Client: A tryptophan sits in a loop at the site I'm targeting on a YbjN domain-containing protein from unclassified Candidatus Heimdallarchaeota.

The target is: MTESENPMLKKVLGYLDEFEWQPENVEDKDGQVTITLVAQLEIREMSITIKFSEDSHWIYFSALFIPTVANNLENVYKKLLEINYSTTLTKFGLSSNGSIYALTELPSKTLDYDEFLSALRRLTNDVNTFFMPIANLVKTNNDDEEEED

My starting 80-residue minibinder is: MSEAERARLRRENARRLKELARRAERAGEAELLAVLRKMEGQNRAGRNLRSIAKIAEKMEKMTPAEAREFLREKQGLMFN

Folding the sequences together gives this model.
Amino acid sequence: MTESENPMLKKVLGYLDEFEWQPENVEDKDGQVTITLVAQLEIREMSITIKFSEDSHWIYFSALFIPTVANNLENVYKKLLEINYSTTLTKFGLSSNGSIYALTELPSKTLDYDEFLSALRRLTNDVNTFFMPIANLVKTNNDDEEEED
Amino acid sequence: MSEAERARLRRENARRLKELARRAERAGEAELLAVLRKMEGQNRAGRNLRSIAKIAEKMEKMTPAEAREFLREKQGLMFN
Repeated sequence: MTESENPMLKKVLGYLDEFEWQPENVEDKDGQVTITLVAQLEIREMSITIKFSEDSHWIYFSALFIPTVANNLENVYKKLLEINYSTTLTKFGLSSNGSIYALTELPSKTLDYDEFLSALRRLTNDVNTFFMPIANLVKTNNDDEEEED
Repeated sequence: MSEAERARLRRENARRLKELARRAERAGEAELLAVLRKMEGQNRAGRNLRSIAKIAEKMEKMTPAEAREFLREKQGLMFN
């Protein structure tokens, strides 16, 4: 296997191998690494993307939480802010296209196995805990309260 | 991974998981059996084939109780 000398990639792949979690995909495009893992939640499968560059000080974890939200935005965003206030490590963010992502990041230089797994566990646990409350809010529309007899 | 290798892993994984499930059932390890059934589902869907192969190989060398504890580390991440 002829590959770049990317110590961070070797470290992360080593952690995944130690945990017996084989990634679905590993891309290294000129030092920009993207690793895709498939996690099994109670609700559904969820892809987790791990990204870093050869020189970056951070390793990023992201998972699509809820695709483009176009309904009940004020209540959804308020609830997400409340959740972010209460969570450790995991944060929920709004992308430019209106999708909600679960996100975390760790310093790359001091990363160890337990911190790596902790990030994955927090991410998956928080997605599993908060998905249904937010999904239900997305389906609830203030306009749906226009019930008439 | 090639389509031939996927087919080989899927077949071998199915054989190993079936035997592990049989052992779990005989030992009364209901929690382990439930996780093994979820792994069988993922294998049929063609997901995590290499991970399942590696994990199944390790569990063949464990008692059912040891395998239950081993898989608890994986639950909520890889298998649920």

Consultant: That is the target's Trp21, flanked by Glu20 and Gln22, with Phe19 close by. Every structure and outcome here comes from computational prediction rather than measurement. Each design is compared with the best so far, the parent.

Client: Does the binder hold the target more tightly with Leu77Met?

Consultant: Seemingly yes; predicted binding improves, and this becomes the parent. In the binder's fourth helix, methionine keeps leucine's contacts with target Phe19, Trp21, Gln40, Leu120, Arg121 and Thr124. Binder Asn80 gains a hydrogen bond to the target's Gln40 backbone. A flexible side chain may settle more comfortably into this largely hydrophobic patch.

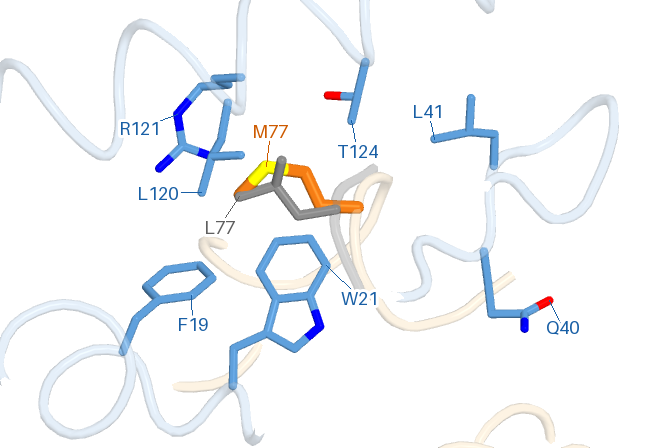
Leu77Met, old side chain gray and new orange, with target residues in blue, including Phe19, Trp21, Leu120 and Arg121. In every panel, a dashed line is a polar contact in that particular model; only those that persist from model to model count as bonds in the text.

Client: Does Gln42Tyr make it a weaker binder?

Consultant: No, a much stronger one in the prediction, so the swap carries forward. Both side chains, on the second helix, rest against target Gln40. Binder Asn48 gains hydrogen bonds to that glutamine and the target's Val38 backbone, though binder Met77 loses its Gln40 and Thr124 contacts. The ring may help organize this region.

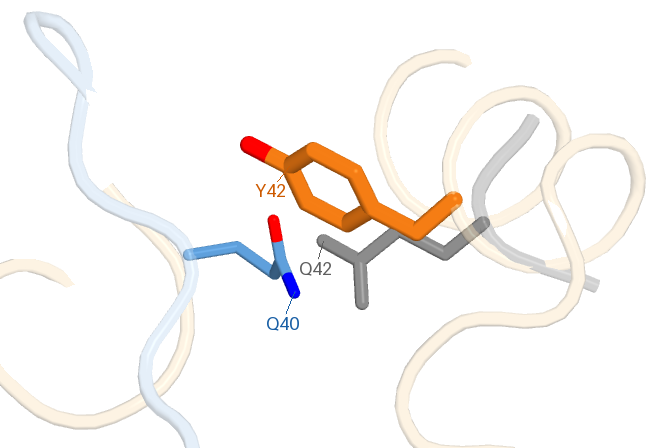
Gln42Tyr beside target Gln40.

Client: Which way does binding move with Met77Ile?

Consultant: Upward, as modelled, giving a new parent. Isoleucine retains target Phe19, Trp21, Leu117, Leu120 and Arg121, and its backbone hydrogen-bonds to target Thr124. Binder Lys38 also gains a salt bridge with target Glu42. The compact, branched shape probably suits the patch.

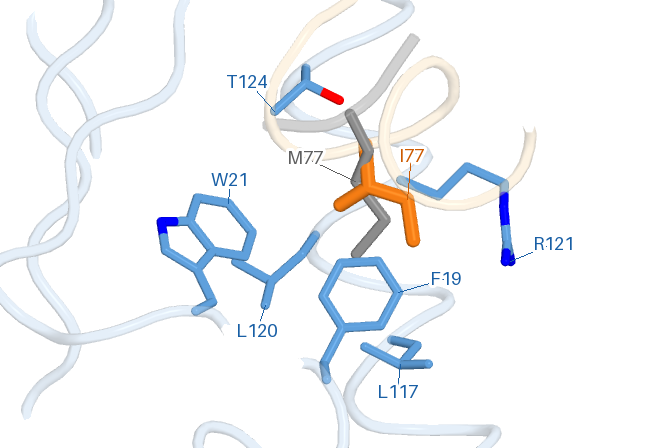
Met77Ile among target Phe19, Trp21, Leu117, Leu120, Arg121 and Thr124.

Client: Does Met78Ala tighten the grip?

Consultant: Seemingly not; the predicted grip loosens sharply. The fourth-helix methionine lies against target Phe19 and Trp21 and shares a backbone hydrogen bond with Gln40. With alanine, the binder cannot be placed reliably, perhaps because a methyl group leaves those rings uncovered.

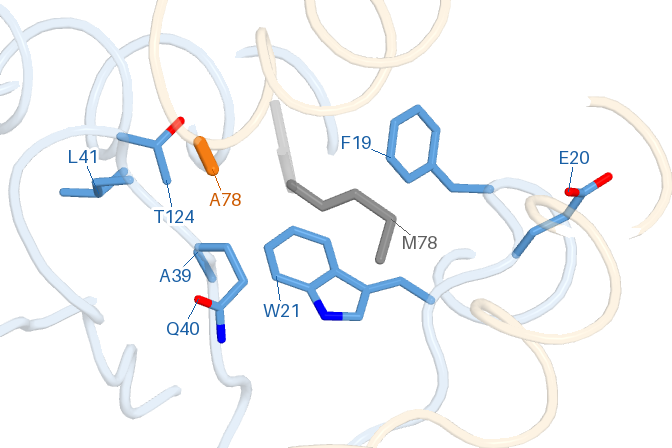
Met78Ala near target Phe19, Trp21 and Gln40.

Client: Does Phe79Tyr weaken binding?

Consultant: Yes, it is predicted to be much weaker. Either ring at this loop position touches target Gln40, so the contacts don't explain the drop. The added hydroxyl may be hard to accommodate.

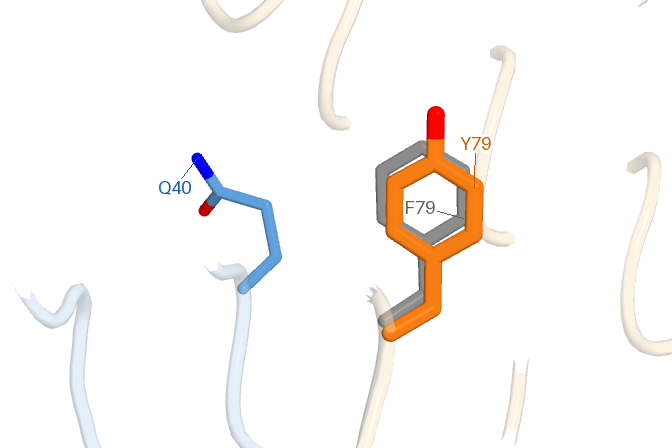
Phe79Tyr beside target Gln40.

Client: In which direction does Glu73Met take binding?

Consultant: Neither; computed binding is about level, and the parent stays. Glutamate, in the fourth helix, leans on target Phe19, while methionine only grazes Phe19 and Arg121. The negative charge here appears dispensable.

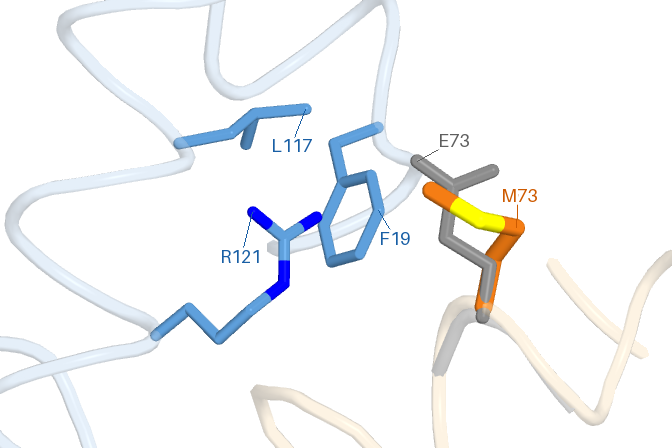
Glu73Met with target Phe19, Leu117 and Arg121.

Client: Does the Arg47Met design hold on more tightly?

Consultant: Apparently not; its modelled hold is far looser. The loop arginine forms a salt bridge with target Glu45, which methionine can touch but cannot pair with. Binder Asn48 also loses its hydrogen bond to target Gln40. Positive charge likely matters here.

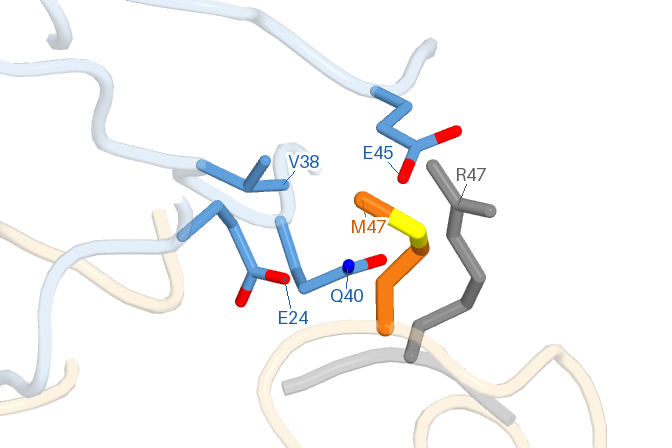
Arg47Met near target Gln40 and Glu45.

Client: Is the binder weaker with Ser51Gln?

Consultant: Yes, far weaker by prediction. This third-helix serine hydrogen-bonds to the target's Gln22 backbone. Glutamine keeps that bond and also reaches target Glu20 and Trp21. However, binder Arg47 trades its salt bridge for hydrogen bonds, and binder Asn48 releases target Val38 and Gln40. The longer side chain may shift the neighboring loop's fit.

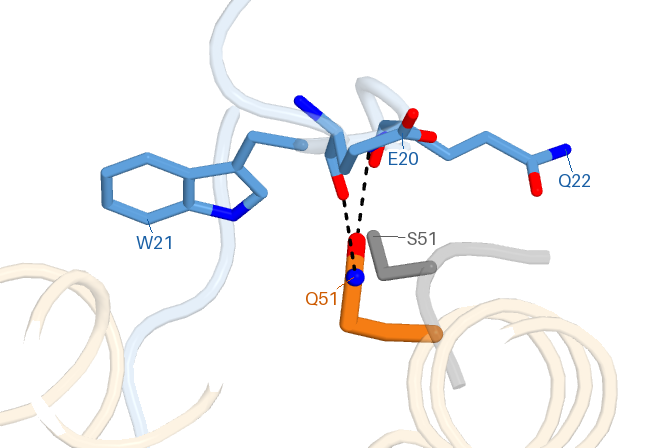
Ser51Gln with target Glu20, Trp21 and Gln22.

Client: How does binding shift with Met78Phe?

Consultant: Downward: predicted binding deteriorates. Phenylalanine preserves methionine's contacts with target Phe19, Trp21 and Gln40 and adds Ala39, so the contacts offer no clear cause. Taken with alanine, this suggests the position needs both bulk and flexibility.

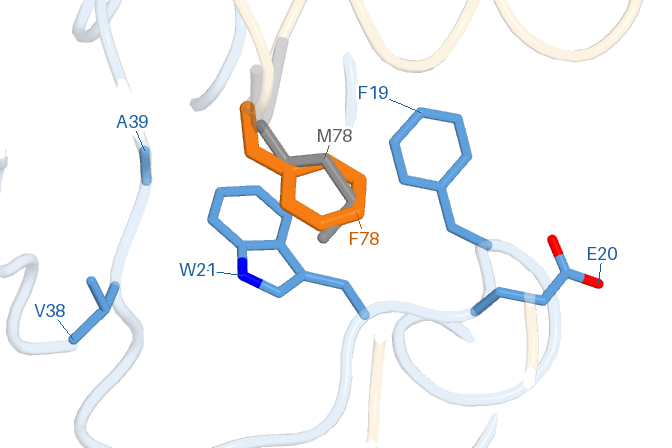
Met78Phe near target Phe19, Trp21 and Ala39.

Client: Does Phe79Leu give a firmer hold?

Consultant: It seems not; the computed hold slackens. Leucine still meets target Gln40, but binder Asn80 loses hydrogen bonds to target Glu42 and Asn125, and binder Lys38 loses its salt bridge. Since tyrosine also fares poorly, phenylalanine's particular shape may help seat the binder's tail.

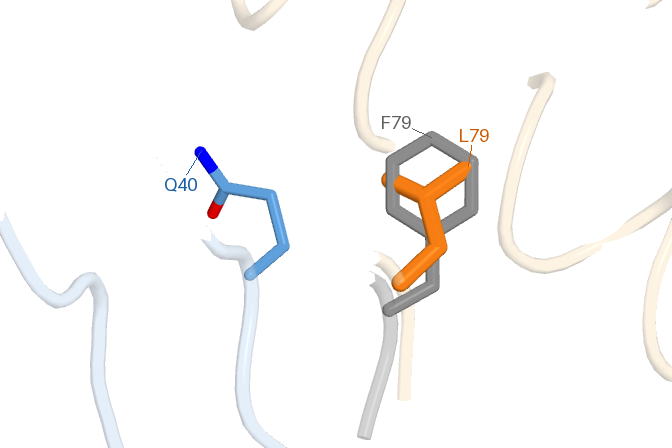
Phe79Leu beside target Gln40.

Client: Does Tyr42Phe reduce affinity?

Consultant: Yes, expected affinity falls. The ring still lies against target Gln40, but binder Asn48 no longer hydrogen-bonds to that residue. Tyrosine's hydroxyl may support this polar arrangement indirectly.

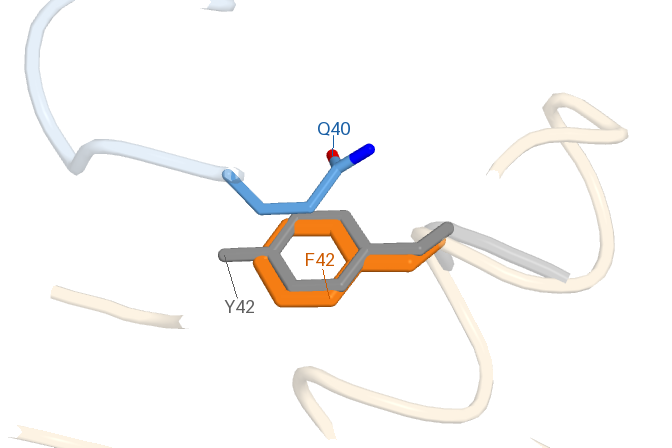
Tyr42Phe beside target Gln40.

Client: Which way does Arg50Val move binding?

Consultant: No real change is predicted, so the parent stays. Valine, in the third helix, keeps arginine's contact with target Gln22 but loses its hydrogen bond to the Pro23 backbone. That bond may be dispensable, or offset by a new one from binder Lys54 to target Gln22.

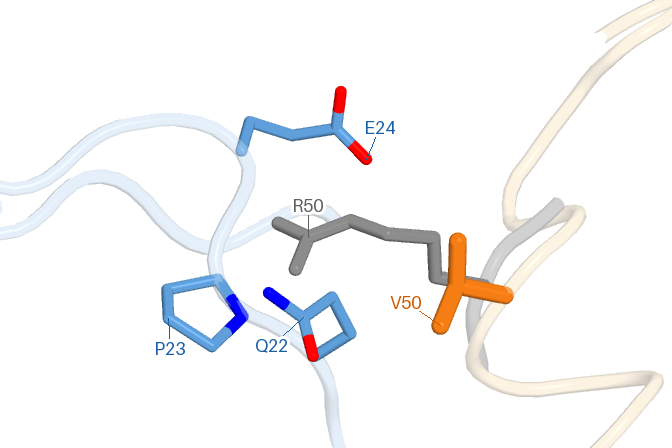
Arg50Val with target Gln22, Pro23 and Glu24.

Client: Does the Tyr42Leu design grip more tightly?

Consultant: Seemingly not; its modelled grip loosens. Leucine also touches target Gln40, but the salt bridge between binder Lys38 and target Glu42 disappears. Glutamine, phenylalanine and leucine all trail tyrosine, suggesting that ring and hydroxyl both contribute.

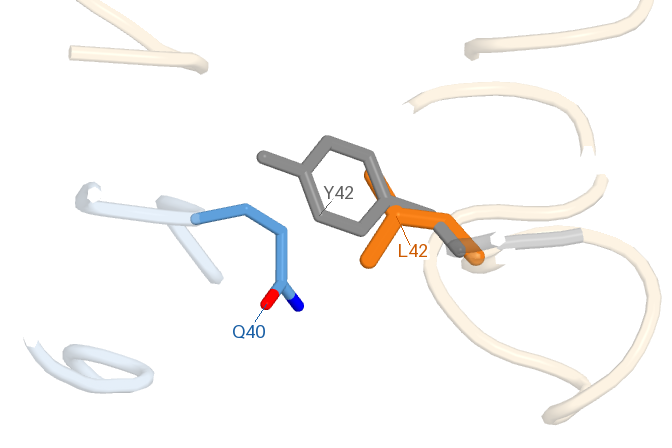
Tyr42Leu beside target Gln40.

Client: Does Ile77Pro make a weaker binder?

Consultant: Yes, a far weaker one, as computed. Isoleucine nestles among target Phe19, Trp21, Leu117 and Leu120, whereas the proline design has no dependable bound arrangement. Proline lacks a backbone NH, and may both distort the helix and fill the patch poorly.

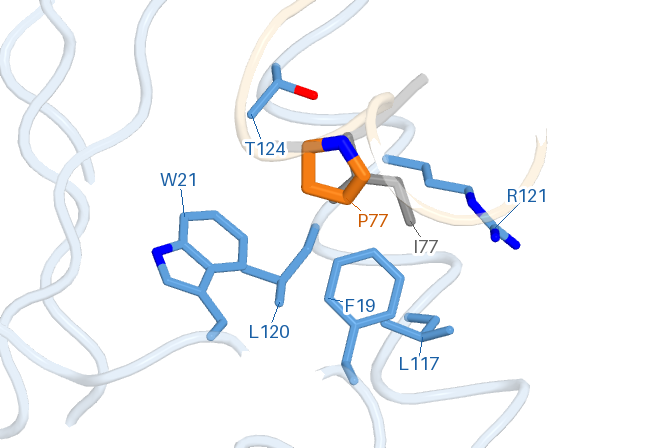
Ile77Pro among target Phe19, Trp21, Leu117 and Leu120.

Client: Where does Lys74Tyr send binding?

Consultant: Steeply downward in the prediction. This fourth-helix lysine lies along target Phe19, hydrogen-bonds to its backbone and forms a salt bridge with target Glu20. With tyrosine, the binder's placement becomes uncertain. A bulky, neutral ring presumably cannot combine those roles.

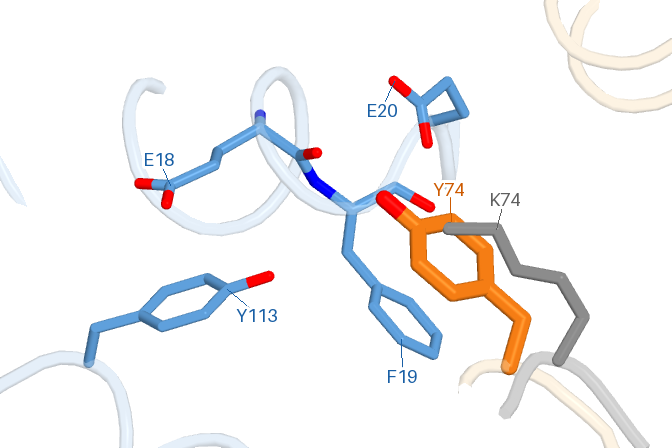
Lys74Tyr, overlaid on the parent's pose, near target Glu18, Phe19, Glu20 and Tyr113.

Client: Does Asn48Ile strengthen the hold?

Consultant: Apparently not; the predicted hold weakens. The loop asparagine's hydrogen bonds to the target's Val38 backbone and Gln40 give way to simple packing. Binder Lys38 also loses its salt bridge, and binder Ile77 parts from target Leu117. This strand seems to prefer a polar partner.

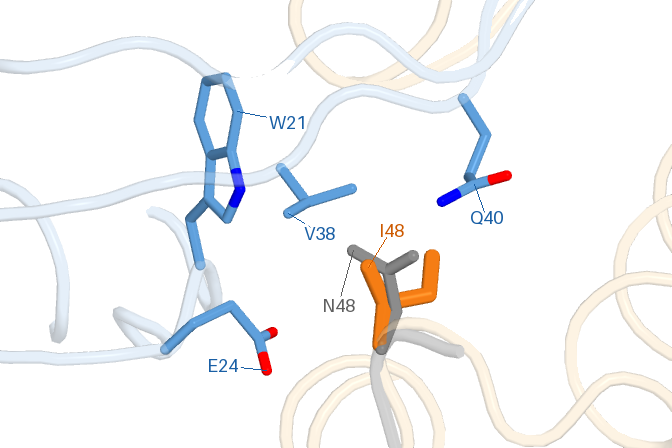
Asn48Ile near target Val38 and Gln40.

Client: Is binding weaker with Arg50Tyr?

Consultant: Yes, modelled binding is weaker. Tyrosine stays against target Gln22 but loses the bond to Pro23, and binder Lys54 no longer rests on Gln22. Valine gives up those contacts without penalty, so the cause may be ring bulk or the lack of a compensating Lys54 hydrogen bond.

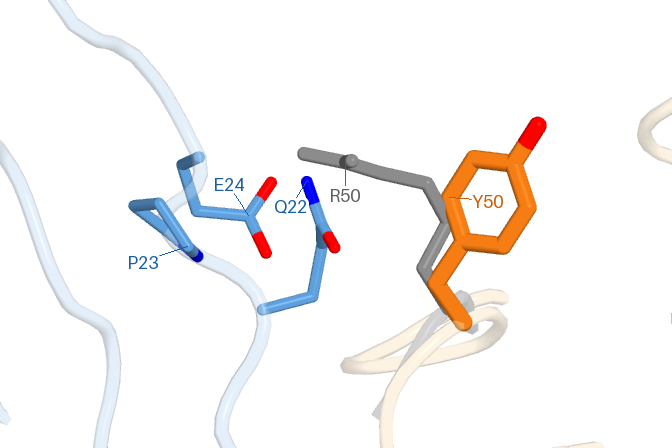
Arg50Tyr with target Gln22, Pro23 and Glu24.

Client: Which design comes out best overall?

Consultant: The one carrying Gln42Tyr + Leu77Ile, with position 77 reached by way of methionine. It is predicted to bind far better than the start, and its interface is modelled with confidence.

Its sequence is: MSEAERARLRRENARRLKELARRAERAGEAELLAVLRKMEGYNRAGRNLRSIAKIAEKMEKMTPAEAREFLREKQGIMFN

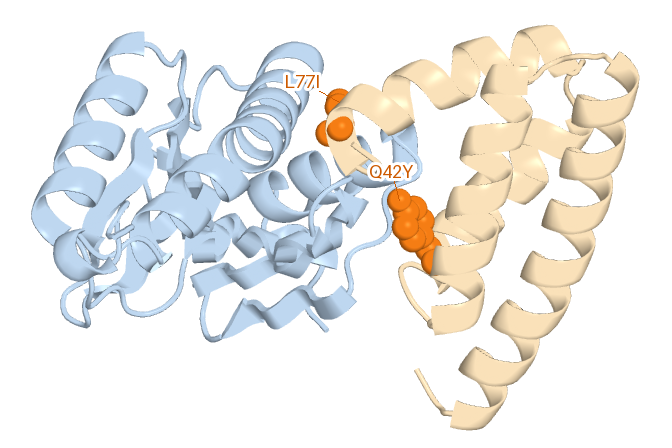
The final complex, target pale blue and binder pale orange, with the Gln42Tyr + Leu77Ile side chains as orange spheres.

Client: So what does this target want from a binder?

Consultant: The predictions favor a hydrophobic center against target Phe19 and Trp21, supplied by the binder's branched Ile77 and long, flexible Met78. Around target Gln40, they favor tyrosine at binder position 42, phenylalanine at 79 and a hydrogen-bonding asparagine at 48. The target's acidic Glu45 and Glu20 appear to want positive partners, binder Arg47 and Lys74 respectively, while a small serine at binder position 51 suits the target's Gln22 backbone.

On the binder, position 73 tolerates methionine, and 50 accepts valine though not tyrosine. The predictions argue against proline at 77, alanine or phenylalanine at 78, glutamine at 51, and neutral or greasy replacements for the charged and polar anchors. Even exchanging tyrosine and phenylalanine at 42 or 79 costs predicted binding, and added contacts alone do not guarantee a gain.